# Reading a nanobody interface with an addiction module antidote protein

The starting design is a 121-residue nanobody modelled against an addiction module antidote protein from Burkholderiales, whose sequence here may represent a single domain.

Target sequence: MKHTDWLNNKLKDDNFAAQYLTQAAQDLEPAVFIAALRHVVDARGGLAKVADVGNLSKASLYKAIPHSGQGNPTARTMFAALRASGLNLTFSAATQ

Starting nanobody: QVQLVETGGGLVQPGGSLRLSCAASGFTFSVSPFGWARQVPGKGLEWVSYIALKTGTEYQDSVKGRFTISRDNAKSTVYLQMNSLKPEDTAVYYCATSVADPDSDELILSWGQGTQVTVSS

Structure prediction before any mutation:
């Protein structure tokens, strides 16, 4: 099994994907969340599905949510990616 | 460029312990998932353990409960703590990751040079 195939398979599980993104969102480095979001998208319908859900071009999505995490997606793009992946955002208060 | 350097291998008796380290450079460490694989003499390469971020780990059944993968993003290092070592754990151990190519954004699998672990009386 290839390394990337393992992560792709795990991210098809709803609970694993949600915990993965939640953990990535806690990192101080925004690129960690953006890269994690791209991995989730790849496992759950790909950029094609995000493009369809969000009425966005695939070209803009490659730039917005690259594997490198070096993108700056709009909120619209992020919500489209989450909707396409079947995931919701929840919030909690920061403790420190 | 991308570099992965494994250290910490050696000769150990059955029941012993080793901690492997994988020092990474040339890419953004914190965005990359990592794995350890091993090349067993006379057999193919097999995956041993994976880590997605700080958690999100998985282990081959034969090493569950004995091996622990972890990472330290501040030191750009991945670890494999190996306890209760058995002769069948004898192998060259490789650290691996997927790194986005800066031009194409394709994920490219990268490996280190490996470190030898020998478990023998």
């Amino acid at each position: 099994m290839k390394h990337t195939d393992w992560l792709n398979n795990k991210l098809k599980d709803d609970n694993f994907a949600a915990q993965y993104l939640t953990q990535a969102a806690q990192d101080l480095e925004p690129a960690v969340f953006i890269a994690a979001l791209r991995h989730v998208v790849d496992a759950r319908g790909g950029l094609a599905k995000v493009a369809d859900v969000g009425n966005l071009s695939k070209a803009s999505l490659y730039k917005a949510i690259p594997h490198s995490g070096q993108g700056n997606p709009t909120a619209r793009t992020m919500f489209a990616a989450l909707r396409a992946s079947g995931l919701n955002l929840t919030f909690s208060a920061a403790t420190q | 460029q991308v570099q992965l350097v494994e250290t910490g291998g050696g000769l150990v008796q059955p029941g012993g312990s080793l901690r492997l380290s994988c020092a990474a450079s040339g890419f953004t460490f914190s965005v990359s998932p990592f794995g350890w694989a091993r090349q067993v003499p006379g057999k193919g390469l097999e995956w041993v353990s994976y880590i997605a971020l700080k958690t999100g780990t998985e282990y081959q059944d034969s090493v569950k409960g004995r091996f622990t993968i972890s990472r330290d993003n501040a030191k750009s290092t991945v670890y494999l703590q190996m306890n209760s070592l058995k002769p069948e754990d004898t192998a060259v151990y490789y650290c691996a990751t997927s790194v986005a190519d800066p031009d194409s954004d394709e994920l490219i699998l990268s490996w280190g040079q490996g470190t030898q672990v020998t478990v023998s009386s």

Residues are numbered sequentially along each chain, not by an antibody scheme. The nanobody's first binding loop, CDR1, lies against target His3, Leu7, Val32 and Ala35. CDR2 covers a helical surface bearing target Trp6, Tyr20 and Gln23, while CDR3 meets target Arg38 and the loop from Pro66 to Ser68. Trp47 of the binder framework rests against the target's N-terminus.

Each mutant is built from and compared with the reference, meaning the best design so far. Every structure here, like every gain, loss or tie, is estimated by computation rather than measured.

## 1. Serine 30 to lysine

Binder Ser30, in CDR1, touches target Val32. With lysine here, the mutant outperforms the starting design in silico and becomes the reference. Lys30 keeps that contact and forms a salt bridge with target Asp27, while binder Leu109 settles against target His3. A long, positive side chain probably suits this acidic patch.

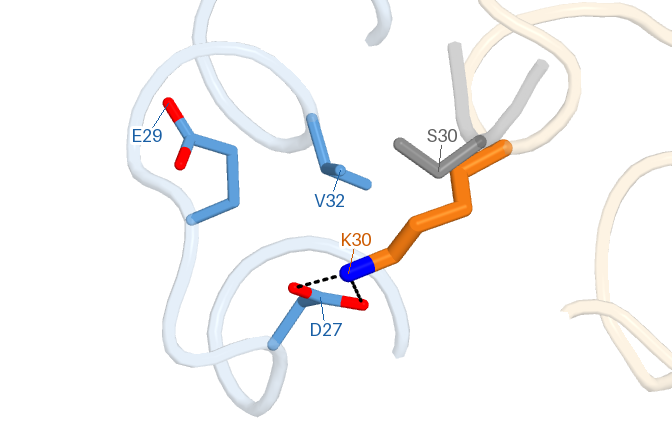
Serine 30 to lysine, with the old side chain in gray, the new one in orange, and target Asp27, Glu29 and Val32 in blue. In every panel, a dashed line is a polar contact in that particular model; the description keeps to bonds found in a majority of the models.

## 2. Tyrosine 50 to arginine, leucine 53 to tyrosine

In CDR2, Tyr50 lies against target His3 and Trp6, and Leu53 against target Tyr20, Gln23 and Ala24. The pair of substitutions is computed to be unfavorable and is dropped.

Both positions keep their partners, and Tyr53 also reaches target Val32 and hydrogen bonds to target Asp27. Other gains include a salt bridge from binder Lys30 to target Glu29. The contacts do not explain the loss, though placing arginine's charge in a partly buried site may be costly.

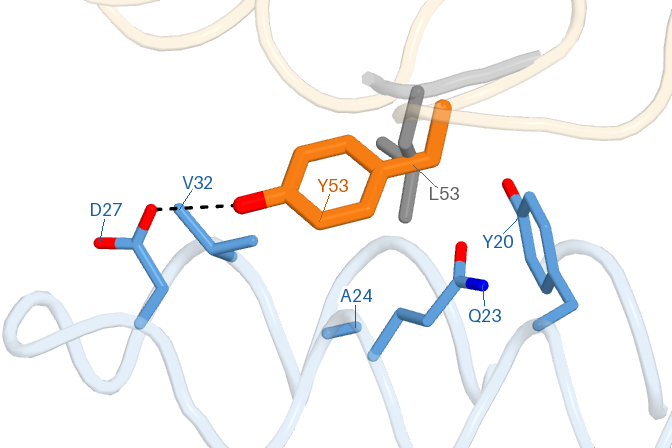
Leucine 53 to tyrosine, with target Tyr20, Gln23, Ala24, Asp27 and Val32.

## 3. Glycine 56 to leucine

Gly56 of CDR2 only grazes target Trp6 and Phe16. The leucine mutant outperforms the reference in silico by a wide margin, so Leu56 is carried forward with Lys30. The new side chain rests on target Phe16 and Tyr20. It likely shields aromatic surface from water, which glycine has no side chain to do.

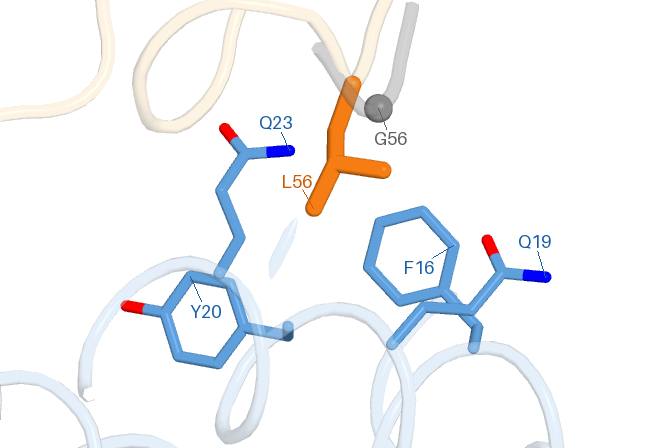
Glycine 56 to leucine, beside target Phe16, Gln19, Tyr20 and Gln23.

## 4. Threonine 97 to leucine, leucine 107 to serine

In CDR3, Thr97 hardly reaches target His3, while Leu107 leans on target His67. These substitutions are computed to be strongly unfavorable, and the reference stands.

Leu97 finds no stable partner, and Ser107 and binder Ser98 now meet target Thr4. Binder Ala100 and Asp105 lose some of their contacts with the target's Pro66 to Ser68 loop. A looser hold there is a plausible cause, though neither substitution can be blamed alone.

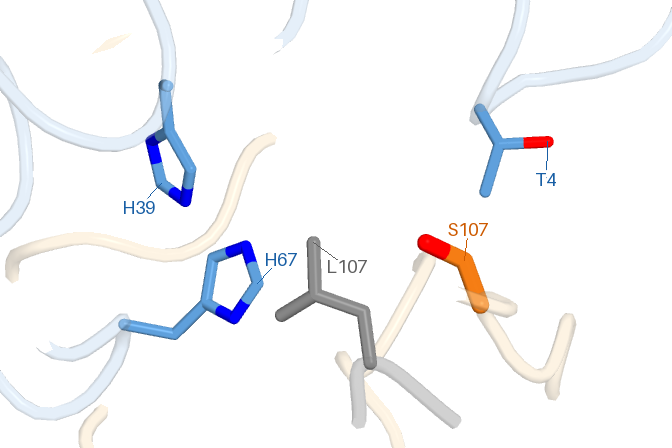
Leucine 107 to serine, with target Thr4, His39 and His67.

## 5. Alanine 52 to valine

Ala52 of CDR2 sits against target Trp6 and Tyr20. Valine underperforms in silico and is not kept. It retains both neighbors and adds target Leu7, but its branched side chain may crowd a space that a methyl group already fills.

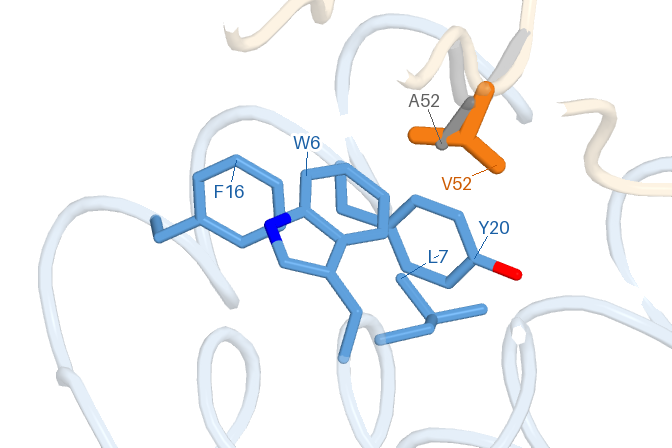
Alanine 52 to valine, among target Trp6, Leu7, Phe16 and Tyr20.

## 6. Proline 33 to lysine, tyrosine 50 to methionine

Pro33 of CDR1 touches target Leu7 and hydrogen bonds through its backbone to target His3. Binder Tyr50 contacts target His3 and Trp6. The double mutant underperforms badly in silico and is set aside.

Met50 keeps the tyrosine's neighbors, and Lys33 stays near target Leu7 but loses the hydrogen bond. Binder Ala52 also parts from target Tyr20. A charge beside nonpolar surface, the missing aromatic ring, or both could be responsible.

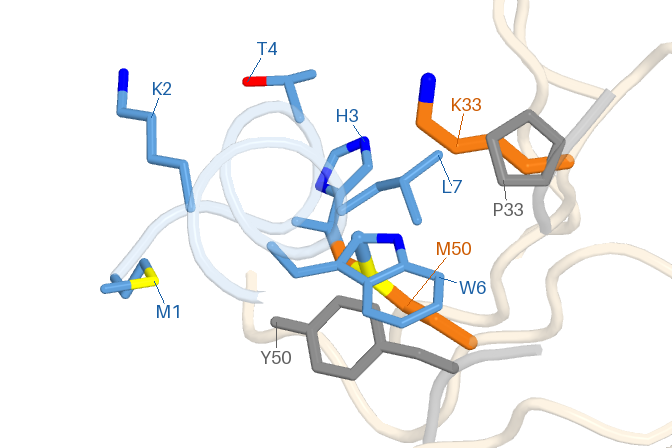
Tyrosine 50 to methionine and proline 33 to lysine, with target Met1, Lys2, His3, Thr4, Trp6 and Leu7.

## 7. Phenylalanine 34 to leucine, serine 98 to glycine

Phe34 of CDR1 makes only glancing contact with target His3, as does Ser98 of CDR3 with target His3 and Thr4. The combination is computed to be highly unfavorable and is discarded. The contacts remain marginal and offer no explanation. Perhaps the smaller leucine supports the nanobody's fold less well, or glycine loosens CDR3.

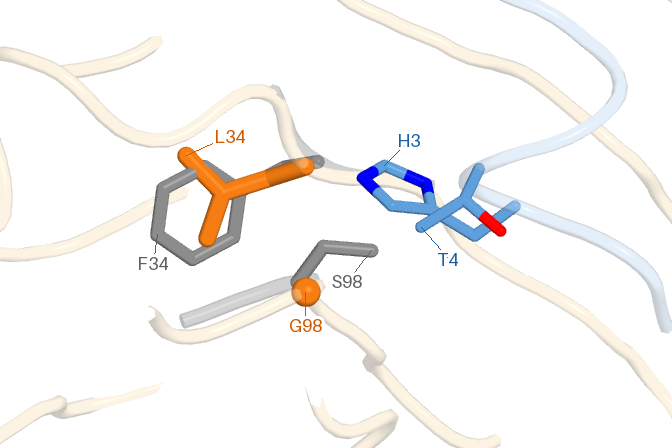
Serine 98 to glycine and phenylalanine 34 to leucine, near target His3 and Thr4.

## 8. Tyrosine 50 to threonine

Binder Tyr50, which lies against target His3 and Trp6, now changes alone. In silico, threonine underperforms by a large margin, so tyrosine stays. Thr50 still meets target Trp6 but no longer His3, suggesting that it is too short to span this surface.

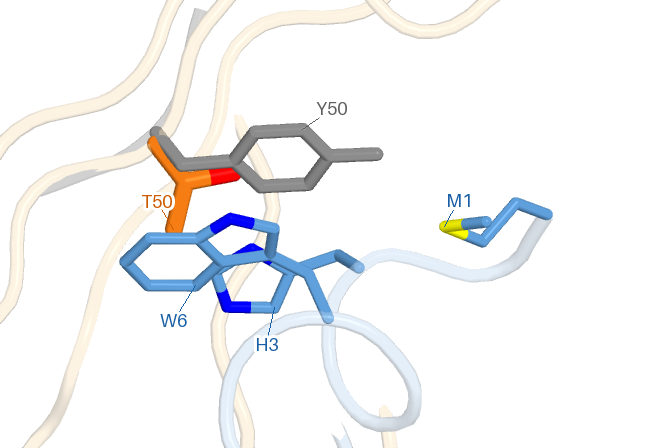
Tyrosine 50 to threonine, with target Met1, His3 and Trp6.

## 9. Leucine 107 to proline

Leu107 of CDR3 rests against target His67. Proline is computed to be unfavorable, leaving the reference as it is. Pro107 keeps the contact, and binder Glu58 gains a salt bridge to target Lys10, but binder Ala100 leaves target Ser68. Proline restricts the backbone and may shift how CDR3 sits.

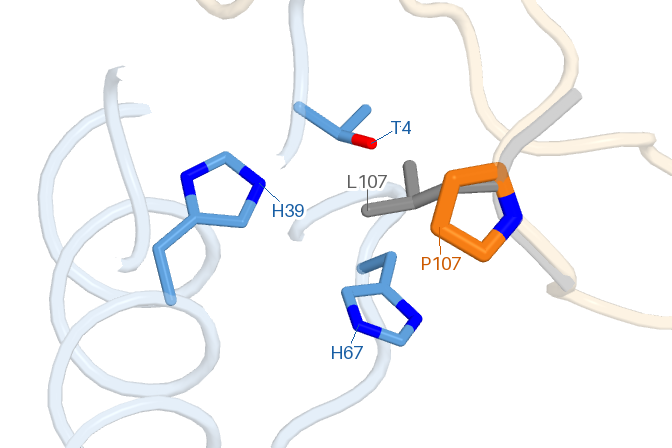
Leucine 107 to proline, with target Thr4, His39 and His67.

## 10. Alanine 96 to serine

Ala96, at the base of CDR3, only brushes target His3. The substitution is computed to be about neutral and is not adopted.

Ser96 remains just as peripheral, which probably explains the tolerance. Hydrogen bonds appear from binder Tyr50 to the backbone of target Met1 and from the backbone of binder Ser98 to target His3. Binder Glu58 again pairs with target Lys10, all without a clear net benefit.

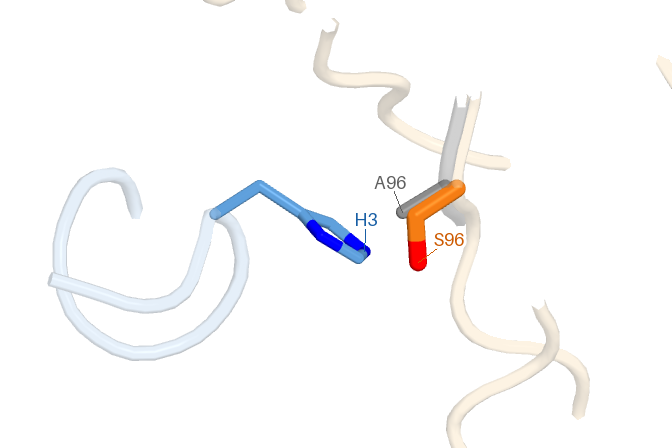
Alanine 96 to serine, with target His3.

## 11. Alanine 52 to glutamine

The methyl group of binder Ala52 adjoins target Trp6 and Tyr20. Glutamine here is computed to be very unfavorable, and alanine remains. Like valine, it keeps those partners and adds target Leu7. Its greater cost may come from forcing a longer, polar side chain into a tight, largely nonpolar space.

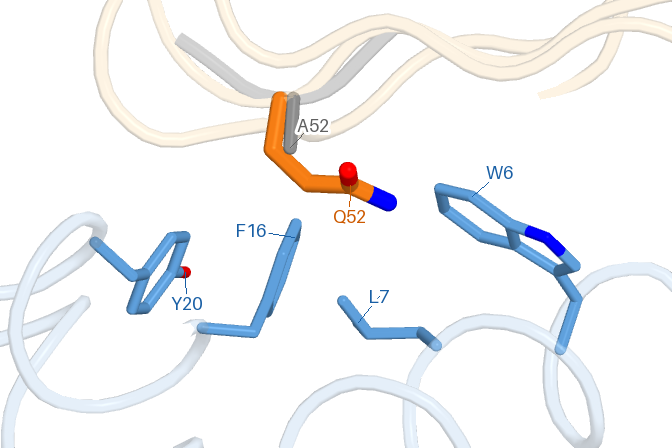
Alanine 52 to glutamine, among target Trp6, Leu7, Phe16 and Tyr20.

## 12. Aspartate 105 to valine

Asp105 of CDR3 forms a salt bridge with target Arg38, touches target Pro66 and His67, and hydrogen bonds to target His67 and Ser68. The valine mutant underperforms in silico and is not retained.

Val105 trades that whole network for a contact with target Tyr62, and binder Ala100 loses target Ser68. The likely problem is that a hydrocarbon side chain can neither balance arginine's charge nor accept hydrogen bonds.

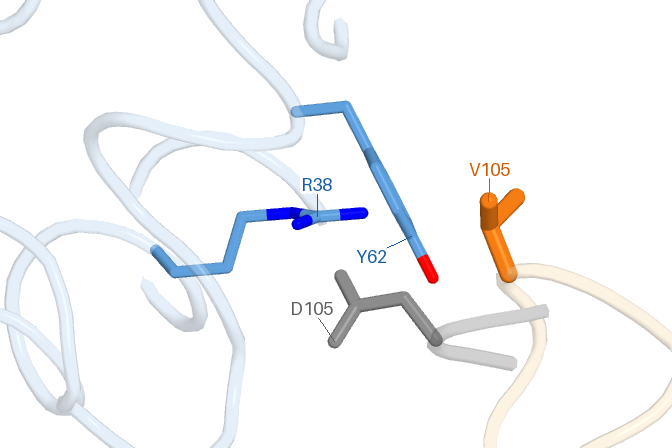
Aspartate 105 to valine, with the old binder overlaid on the new pose and target Arg38 and Tyr62 drawn.

## 13. Valine 31 to tyrosine

Val31 of CDR1 nestles against Val32 and Ala35 on a target helix. Tyrosine is computed to be unfavorable, so valine stays.

Tyr31 hydrogen bonds to target Glu29 and Gln70 and touches target Ala31, Val32 and Ser68, but gives up Ala35. Meanwhile, binder Asp105 loses hydrogen bonds to target His67 and Ser68. The large ring seems to gain its contacts at the expense of the neighboring network.

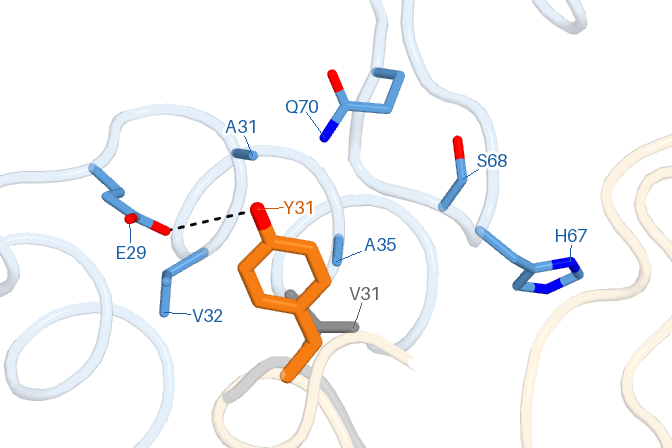
Valine 31 to tyrosine, with target Glu29, Ala31, Val32, Ala35, His67, Ser68 and Gln70.

## 14. Tyrosine 50 to leucine

In the reference, binder Tyr50 still spans target His3 and Trp6. Leucine underperforms in silico, though less severely than threonine, and is dropped. Leu50 reaches both partners, which may account for the milder loss, but a flat aromatic ring probably fits them better.

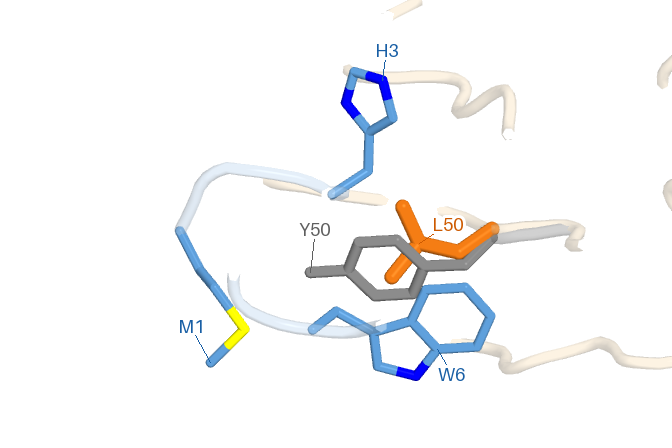
Tyrosine 50 to leucine, with target Met1, His3 and Trp6.

## 15. Aspartate 105 to phenylalanine

Binder Asp105 links target Arg38 with the target's Pro66 to Ser68 loop. Phenylalanine is computed to be strongly unfavorable and is not carried forward. As with valine, the network gives way to a contact with target Tyr62, and binder Ala100 leaves target Ser68. Extra bulk may explain the steeper loss.

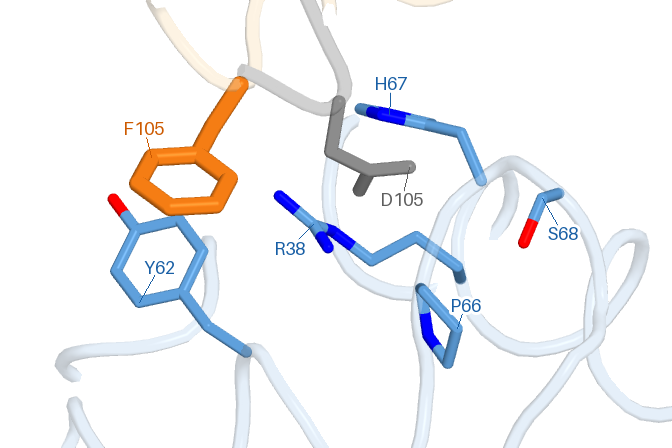
Aspartate 105 to phenylalanine, with target Arg38, Tyr62, Pro66, His67 and Ser68.

## 16. Proline 33 to phenylalanine, leucine 109 to glutamate

Binder Pro33 touches target Leu7 and makes a backbone hydrogen bond to target His3, which Leu109 of CDR3 also contacts. This mutant outperforms the reference in silico and replaces it.

Phe33 preserves the hydrogen bond and spreads across target His3, Thr4, Trp6 and Leu7. Glu109 stays against target His3 and hydrogen bonds to its backbone. Elsewhere, binder Val31, Glu58 and Ser98 gain contacts with target Ala31, Lys10 and His3, respectively. Fuller coverage of the target's N-terminal segment probably helps, but the two substitutions' contributions cannot be separated.

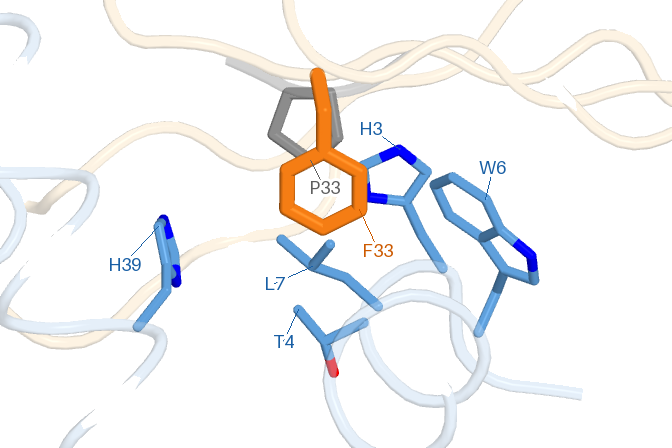
Proline 33 to phenylalanine, with target His3, Thr4, Trp6, Leu7 and His39.

## The resulting design and the target's preferences

Mutant 16 is the best design overall, differing from the start by Lys30, Phe33, Leu56 and Glu109. It far outperforms the starting design in silico, and its interface is predicted with confidence.

Final nanobody: QVQLVETGGGLVQPGGSLRLSCAASGFTFKVSFFGWARQVPGKGLEWVSYIALKTLTEYQDSVKGRFTISRDNAKSTVYLQMNSLKPEDTAVYYCATSVADPDSDELIESWGQGTQVTVSS

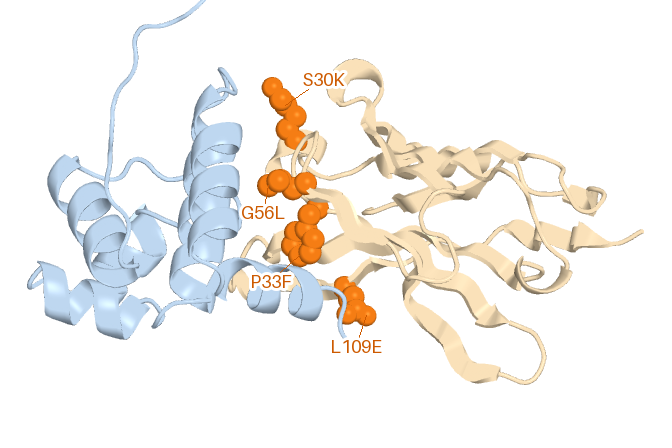
The whole final complex, with the target in pale blue, the binder in pale orange, and side chains that differ from the start as orange spheres.

The predictions favor close nonpolar coverage of the target's aromatic residues Trp6, Phe16 and Tyr20. On the binder, that means leucine at position 56, the clearest single gain, along with tyrosine at 50 and a small alanine at 52. They also favor binder Phe33 and Glu109, as a pair, around target His3.

Beyond this patch, they favor matched charges, with binder Lys30 facing target Asp27 and binder Asp105 engaging target Arg38 and the His67 loop. A compact valine at binder position 31 and leucine at 107 appear to leave CDR3 well seated on that loop.

The predictions argue against enlarging binder Ala52, placing a bulky ring at 31, removing the ring at 50, making 105 hydrophobic, or putting proline at 107. Changing binder Phe34 and Ser98 together is also costly despite their faint contact with the target. Added contacts alone are a poor guide, since the salt bridge from binder Glu58 to target Lys10 appears in favorable, neutral and unfavorable mutants alike. The favored substitutions fill available space with suitable chemistry while preserving the interactions around them.